# Changing a minibinder against an Asp23/Gls24 protein

The target is an Asp23/Gls24 family envelope stress response protein from unclassified Actinomycetota.

Target sequence: MSDPRPDAAPAGGGGVTISDNVVAKVAFKAISGIEGIHALGGTSSRALAGLRGDKATPGISVDLHEGSVDIDITMSIVFGASVPAIAEACRKAVSQQVEATTGLPVRAVNVLVTDVVFPEDQAGSPS

Starting minibinder: QFTITAEANGIEIVIVSDSKEELRAKAEMLRELINIDPGSPDARESHIRIFAKYYRFFSERRGKSEEEIERKIRRFRNAKNYSANGGYFLLNQ

A model of the two together, with the target as the first chain:
């Protein structure tokens, strides 16, 4: 589980302290338009509890290092979506937006796929 | 809970389920999907075959009727939109 702690390193961004929450919100927004993602987070698994993320940014886990950021993204995908293409789109969009917004280089964006869901006819959330 | 982990194309895949049978089915379905060559002329038919197989498996376990299952498979086969760019998507209008 990513802890939203106030001890984030003071790096990048014009003299502000960058927190895990800020990075997570930027990352979450960056991937909101990527086609083929069914949902971010959404696992109740105890084995994946550390990757559940904050309620505001489900599925996003941020690890701040001195001078860089690692980001883990947990997702389910829509049946038929290309997992490699989604992962690459996520890596690109997240790296671009986090670096632009925070000034911190993104060292890794790791995509974890936890489910493949069948398409629904606009009946609401699958489950 | 049961967990299977794997990697494909630099992507970590972690399937979690409360059922061993469903875990195996999800893992096998994902393996079959990843093995589809997105540039193949057969990619659409491969997606339809995989959908029919696994949608039926999960729907039968949830008590859905044969009529409901066949209707959904037919709708998937007849979907209006298809993207071959890196994969196959069902896009609703």
């Amino acid at each position: 589980m990513s802890d939203p702690r106030p001890d984030a390193a003071p790096a990048g961004g014009g003299g502000v302290t960058i927190s895990d929450n800020v990075v997570a919100k930027v990352a979450f927004k960056a991937i909101s338009g990527i086609e083929g993602i069914h949902a971010l987070g959404g696992t109740s698994s105890r084995a994946l509890a550390g990757l559940r993320g904050d309620k505001a940014t489900p599925g996003i886990s941020v690890d701040l290092h001195e001078g860089s950021v690692d980001i883990d993204i947990t997702m389910s995908i829509v049946f038929g979506a290309s997992v490699p293409a989604i992962a690459e789109a996520c890596r690109k969009a997240v790296s671009q937006q986090v670096e632009a917004t925070t000034g911190l280089p993104v060292r890794a964006v790791n995509v974890l796929v936890t489910d493949v869901v069948f398409p629904e006819d606009q009946a609401g959330s699958p489950s | 809970q049961f967990t299977i982990t794997a990697e494909a194309n630099g992507i970590e895949i972690v399937i979690v389920s409360d059922s061993k049978e469903e875990l195996r089915a999800k893992a096998e379905m994902l393996r079959e999907l990843i093995n589809i060559d997105p540039g193949s002329p057969d990619a659409r038919e491969s997606h339809i075959r995989i959908f029919a197989k696994y949608y039926r498996f999960f729907s039968e376990r949830r008590g859905k009727s044969e009529e409901e299952i066949e209707r959904k498979i037919r709708r998937f086969r007849n979907a209006k939109n298809y993207s071959a760019n890196g994969g196959y998507f069902l896009l609703n209008q």

All structures and effects on binding described here come from computation, not from experiments.

## The strand pairing and the binder's N-terminus

The first candidate, E12→M + I13→W + F58→W + G87→N, ranks worse than the starting design. In that design, binder E12 makes backbone hydrogen bonds to target V111 and V113, and binder F58 rests on target F118. The new model has no reliable pose, so it cannot show which change is responsible.

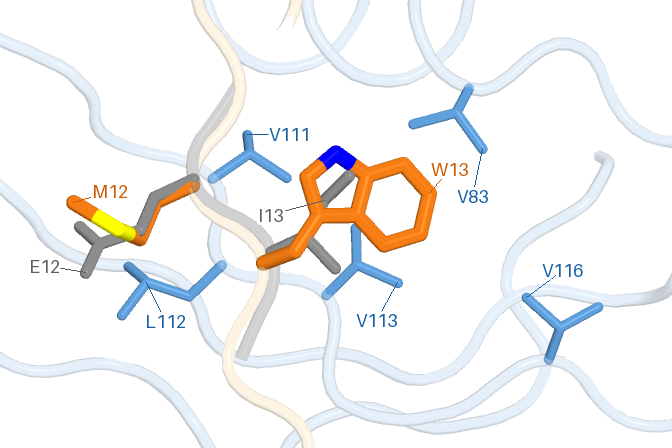
E12→M and I13→W near target V111, L112 and V113, with old side chains gray, new ones orange and target residues blue. Here and below, any dashes link polar atoms that lie close in one sampled model; the text counts only contacts that most of the models share.

Q1→G + F89→K leaves predicted affinity about the same. Binder Q1 gives up hydrogen bonds to target S45 and R46, while position 89 loses a light touch on target G80. Either these contacts matter little, or new ones, such as binder I34 on target V83, make up for them. The starting design stays.

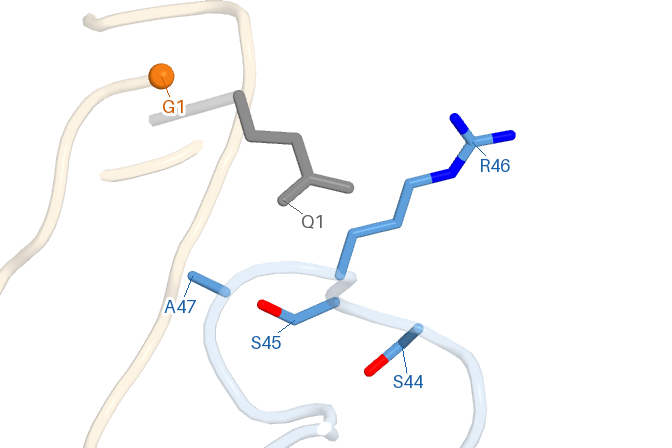
Q1→G beside target S45 and R46.

## The helices and loops around target F79

With F51→V, predicted affinity increases, giving a new running best. The phenylalanine in the binder's second helix spans target F79, F118 and P119, whereas the smaller valine meets F79 and G80. The binder shifts, bringing its K26 against target V116 and its I34 against target V83. The gain may come from this reseating more than from valine's own contacts.

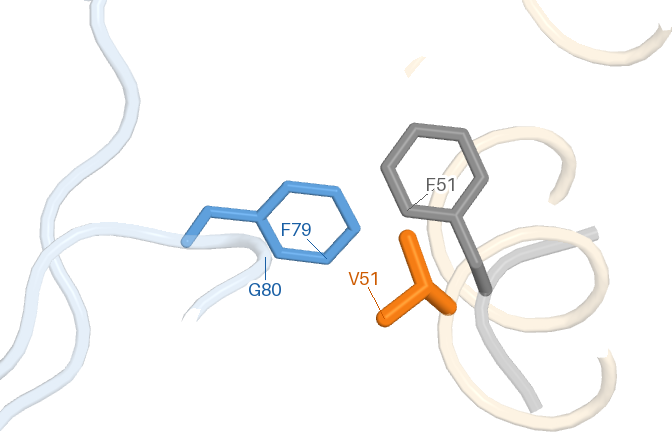
F51→V near target F79 and G80, with the old binder overlaid on the new pose.

L30→I ranks worse than the running best. This residue in the first helix keeps target V116 but trades V113 for V83, and binder I15 and P38 lose contacts too. Isoleucine branches closer to the backbone than leucine, a shape that may fit less well in this pose.

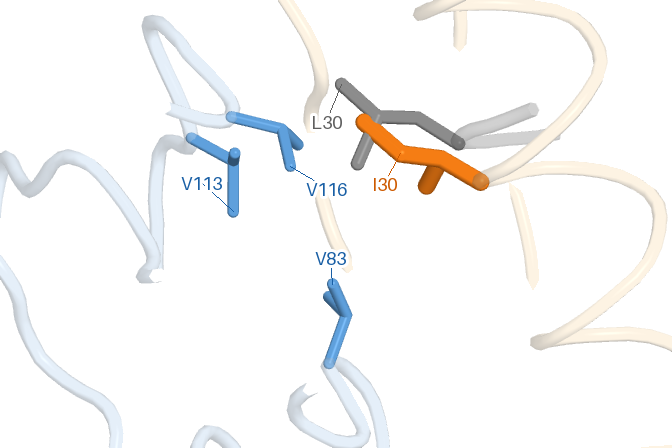
L30→I among target V83, V113 and V116.

Predicted affinity decreases sharply with N85→M. The binder's loop asparagine lies against target E35 and I86, but with methionine the model finds no dependable pose. A longer, nonpolar side chain may be a poor neighbor for the acidic E35.

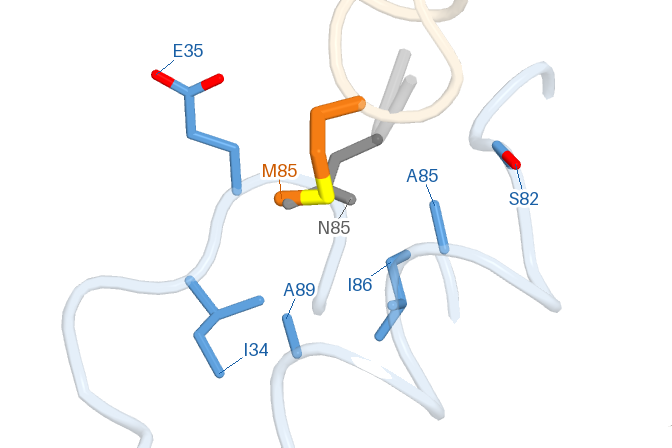
N85→M near target E35 and I86.

The candidate V16→T + A79→P + K80→M + Y88→L ranks better, and all four changes carry forward. They do little directly: binder position 16 still grazes target T114, positions 79 and 80 make no lasting contact, and L88 just brushes target F79, G80 and A81. Elsewhere, binder G10 gains a backbone hydrogen bond with target V111, and binder E68 no longer crowds the like-charged target E120. Both could help, but no single change can take the credit.

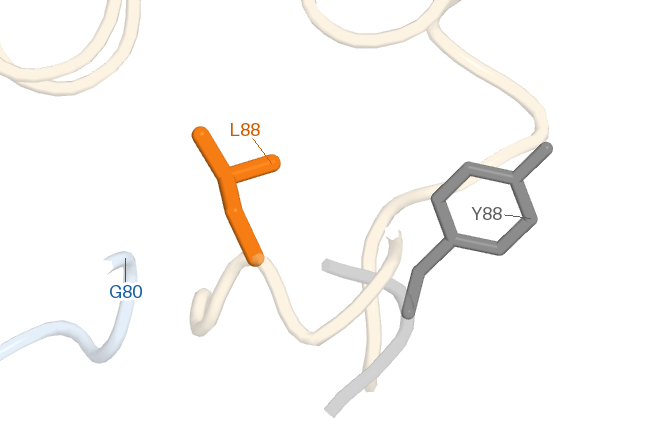
Y88→L near target G80, with the old binder overlaid on the new pose.

## The target's stretch from V113 to D121

K26→E + K64→S + L88→F decreases predicted affinity. Binder K26 forms a salt bridge with target D115, and glutamate puts a negative charge beside that acid instead. S64 reduces a salt bridge with target E120 to a hydrogen bond, while F88 only skims target G80. The lost charge pairs are the likeliest cause.

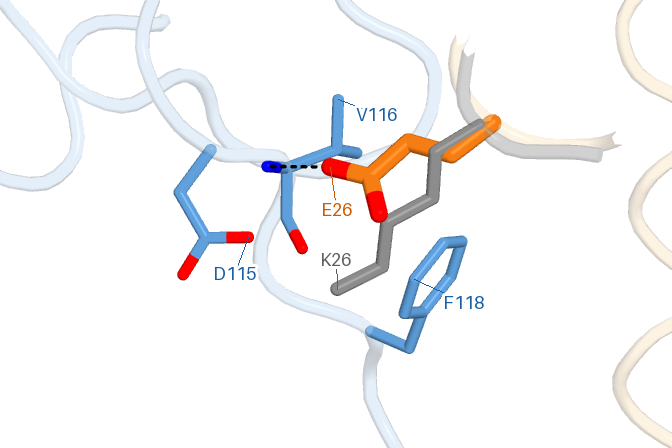
K26→E beside target D115, V116 and F118.

Next, S17→E + V51→F ranks better and becomes the running best. Binder position 17 has no stable target contact before or after, while the restored phenylalanine again spans target F79, F118 and P119. The pose moves, returning binder M29 to target F118 and breaking binder G10's bond with target V111. Since valine ranked better earlier, the preference at 51 may depend on the rest of the binder, though E17 could also contribute.

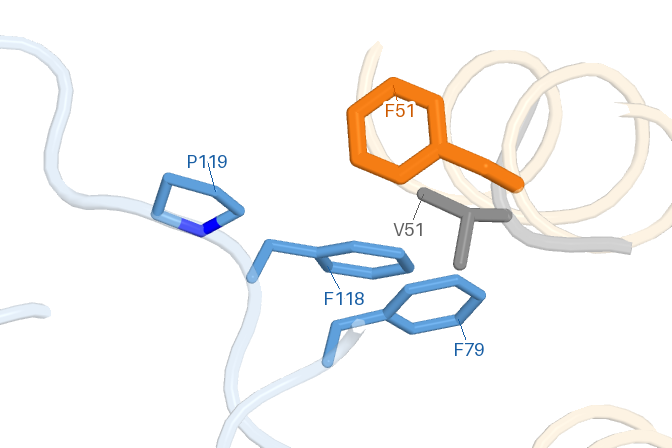
V51→F against target F79, F118 and P119, with the old binder overlaid on the new pose.

L30→I, made on this background, increases predicted affinity and is kept. Isoleucine now holds both of leucine's partners, target V113 and V116, and adds D115. It lost V113 in the earlier attempt, which suggests that the branched side chain helps only when the pose lets it stay on that strand.

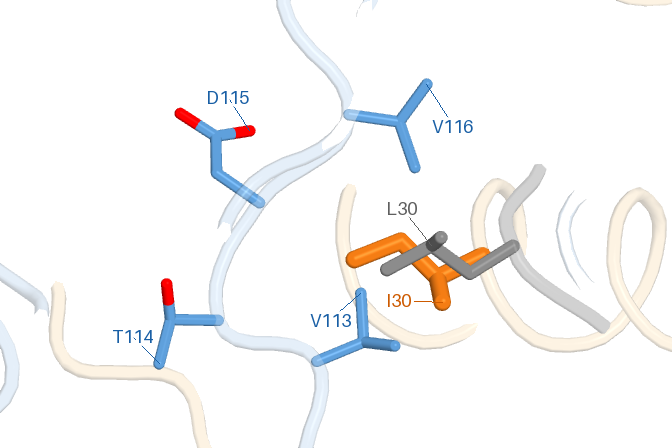
L30→I against target V113, D115 and V116.

K72→R ranks about level with the running best and is not adopted. Arginine in the binder's third helix preserves the hydrogen bond to the backbone of target P119, but both it and binder R71 lack the earlier salt bridges to target D121. Those pairs may be too exposed to water to add much.

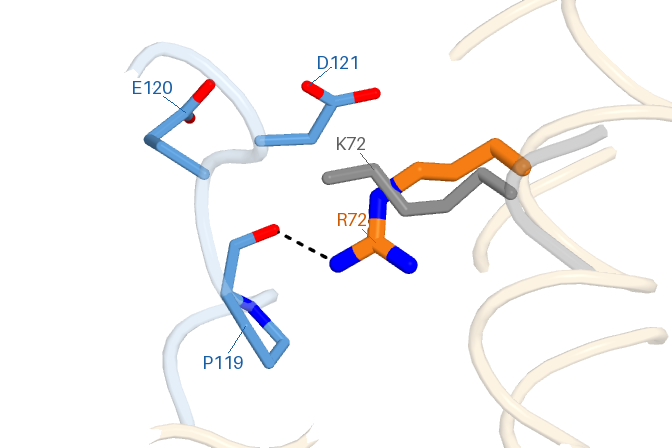
K72→R near target P119, E120 and D121.

M29→L + I30→T + Y55→L + F76→M ranks far worse. Binder positions 29 and 55 both let go of target F118, the polar T30 scarcely reaches target V113 and V116, and M76 only grazes target F79. As the pose shifts, binder L33 also loses target F79 and V116. Together, the changes appear to thin out the hydrophobic center of the interface.

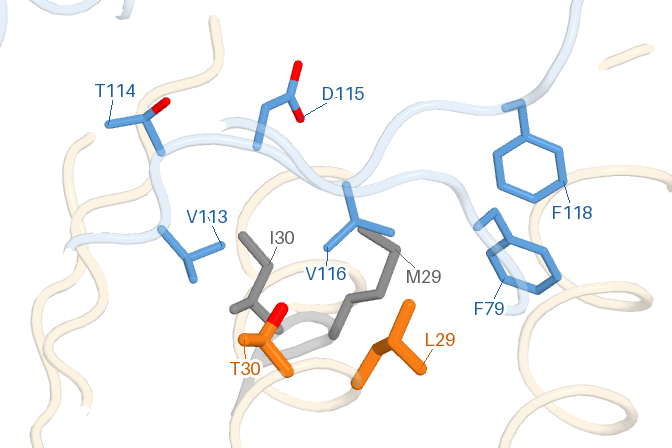
M29→L and I30→T near target F79, V113, V116 and F118.

For I15→M + F58→Y + L91→P, predicted affinity decreases steeply. Binder M15 sits more firmly on target T114, Y58 still meets target F118, and P91 loses only a faint touch on target F79. Binder R71 also loses its salt bridge with target D121, but these modest differences do not explain so large a drop.

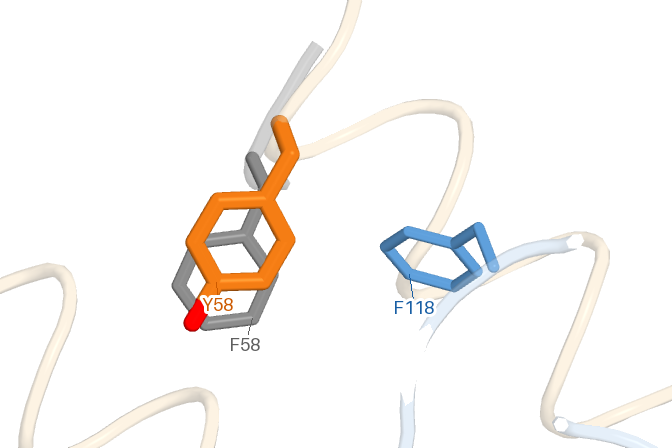
F58→Y against target F118.

## The strand pairing and the rim of the interface

N85→S leaves the ranking essentially unchanged, and N85 stays. Serine hydrogen bonds to target E35, just as asparagine does in the running best. Set beside the methionine result, this suggests that the site suits a small polar side chain.

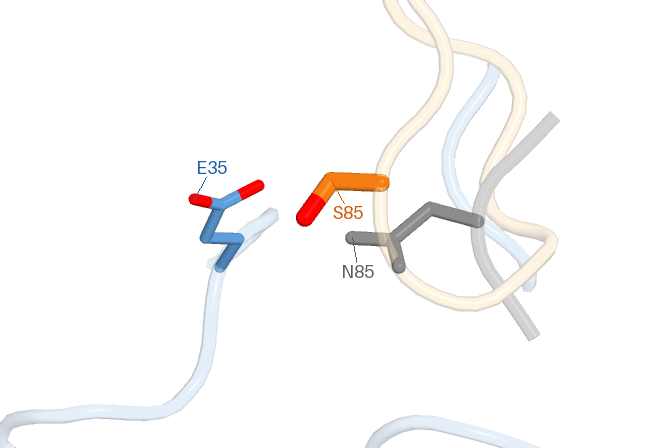
N85→S beside target E35.

The combination I11→W + E12→I + H47→S + Q93→S ranks much worse. Tryptophan adds target P84 and V111 to the V83 and A87 that binder I11 touches, but position 12 loses its backbone pairing with target V111. S47 comes off target G80, and position 93 stays out of contact. The binder shifts, pulling its I30 away from target V113 and D115. The bulky ring may gain its contacts at the expense of the strand pairing, although it is not tested alone.

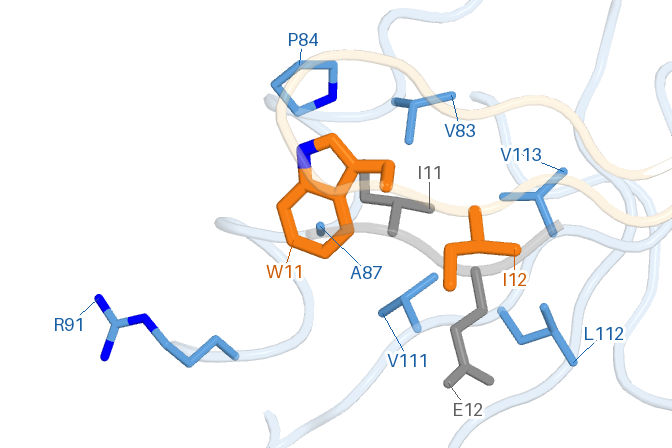
I11→W and E12→I near target V83, P84, A87 and V111 to V113.

Predicted affinity decreases with P38→K. The binder's loop proline nestles against target P84 and A85, while lysine only brushes S82 and A85. A compact, rigid ring probably suits this small nonpolar patch better than a flexible, charged chain.

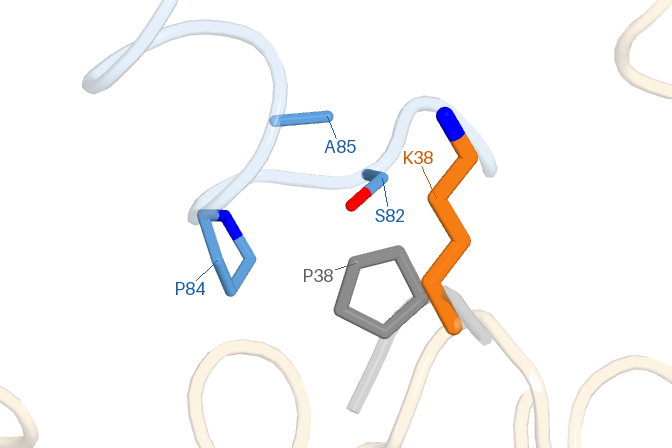
P38→K near target S82, P84 and A85.

E68→K makes little difference to the ranking and is left behind. It removes a negative charge close to target D121, but the lysine finds no steady partner, and binder R71 loses its bridge to D121. The two effects may cancel, or both may be small.

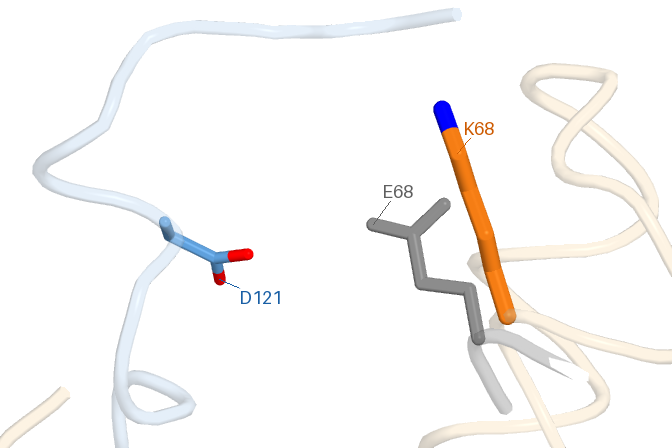
E68→K near target D121.

With E12→F + I15→V + L91→R, predicted affinity increases, and all three changes are kept. Binder F12 retains the backbone bonds to target V111 and V113 while covering N110 as well as L112. V15 still only grazes target T114, and R91 has no lasting contact. The ring's wider packing on an intact strand pairing is a plausible source of the gain, though this candidate does not isolate it.

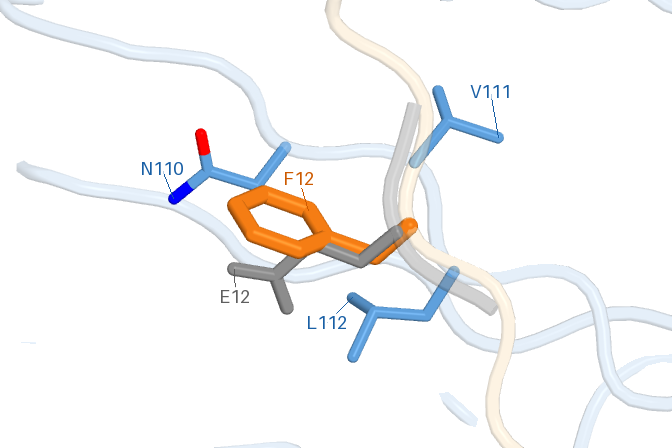
E12→F against target N110, V111 and L112.

F51→R + L88→M + F89→K ranks far worse. Arginine still reaches target F79, F118 and P119 and adds a salt bridge to E120, but it brings a charge into a hydrophobic cluster. Binder K89 loses the phenylalanine's contact with target V78, position 88 remains out of contact, and the shifted pose takes binder M29 off target F79. The new bridge apparently cannot offset these costs.

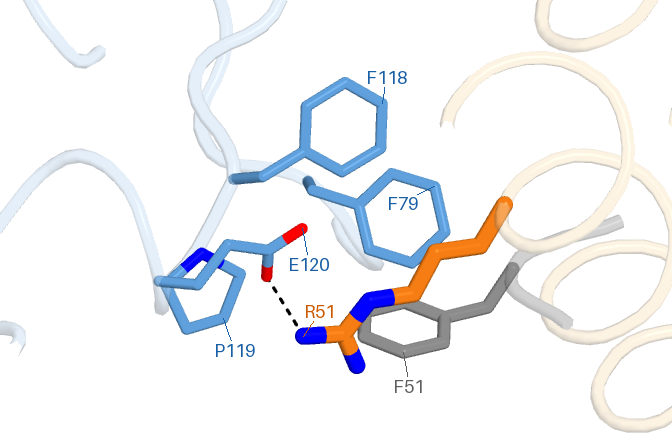
F51→R among target F79, F118, P119 and E120.

## What this target wants

The best design overall comes from the E12→F + I15→V + L91→R candidate and also carries V16→T + S17→E + L30→I + A79→P + K80→M + Y88→L. It ranks far better than the starting design, with a confidently predicted interface.

Final sequence: QFTITAEANGIFIVVTEDSKEELRAKAEMIRELINIDPGSPDARESHIRIFAKYYRFFSERRGKSEEEIERKIRRFRNPMNYSANGGLFLRNQ

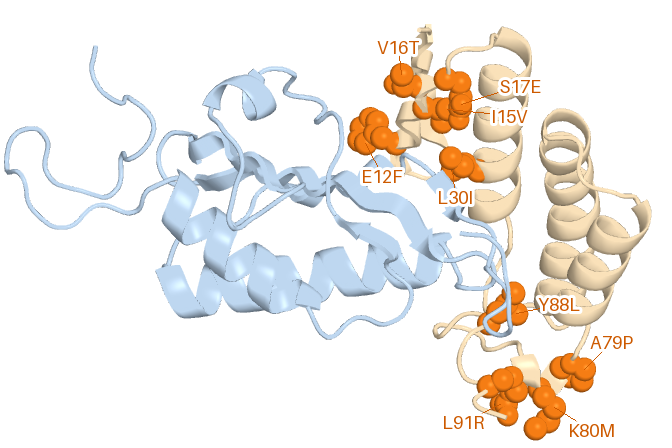
The final complex, with the target pale blue, the binder pale orange and side chains that differ from the start as orange spheres.

The predictions favor a binder strand that pairs with target V111 and V113 through the backbone of positions 12 and 14. In the best design, an aromatic ring at 12 covers target N110 and L112, while binder I11 fits against target V83, P84 and A87.

They also favor broad hydrophobic cover of target F79, V116 and F118, supplied by binder M29, L33, I50, F51, Y55, F58 and F76. Positions 30 and 51 appear to want nonpolar side chains whose best shape depends on the pose, so they are worth retesting after other changes.

Around that center, the models prefer a positive charge at binder position 26 facing target D115, proline at 38, and a small polar residue at 85. Changing the charged residues near target D121 brings no clear gain. The things to avoid, judging partly from combined changes, are an acid facing D115, polar or charged residues in the hydrophobic center, and added bulk that disturbs the strand pairing.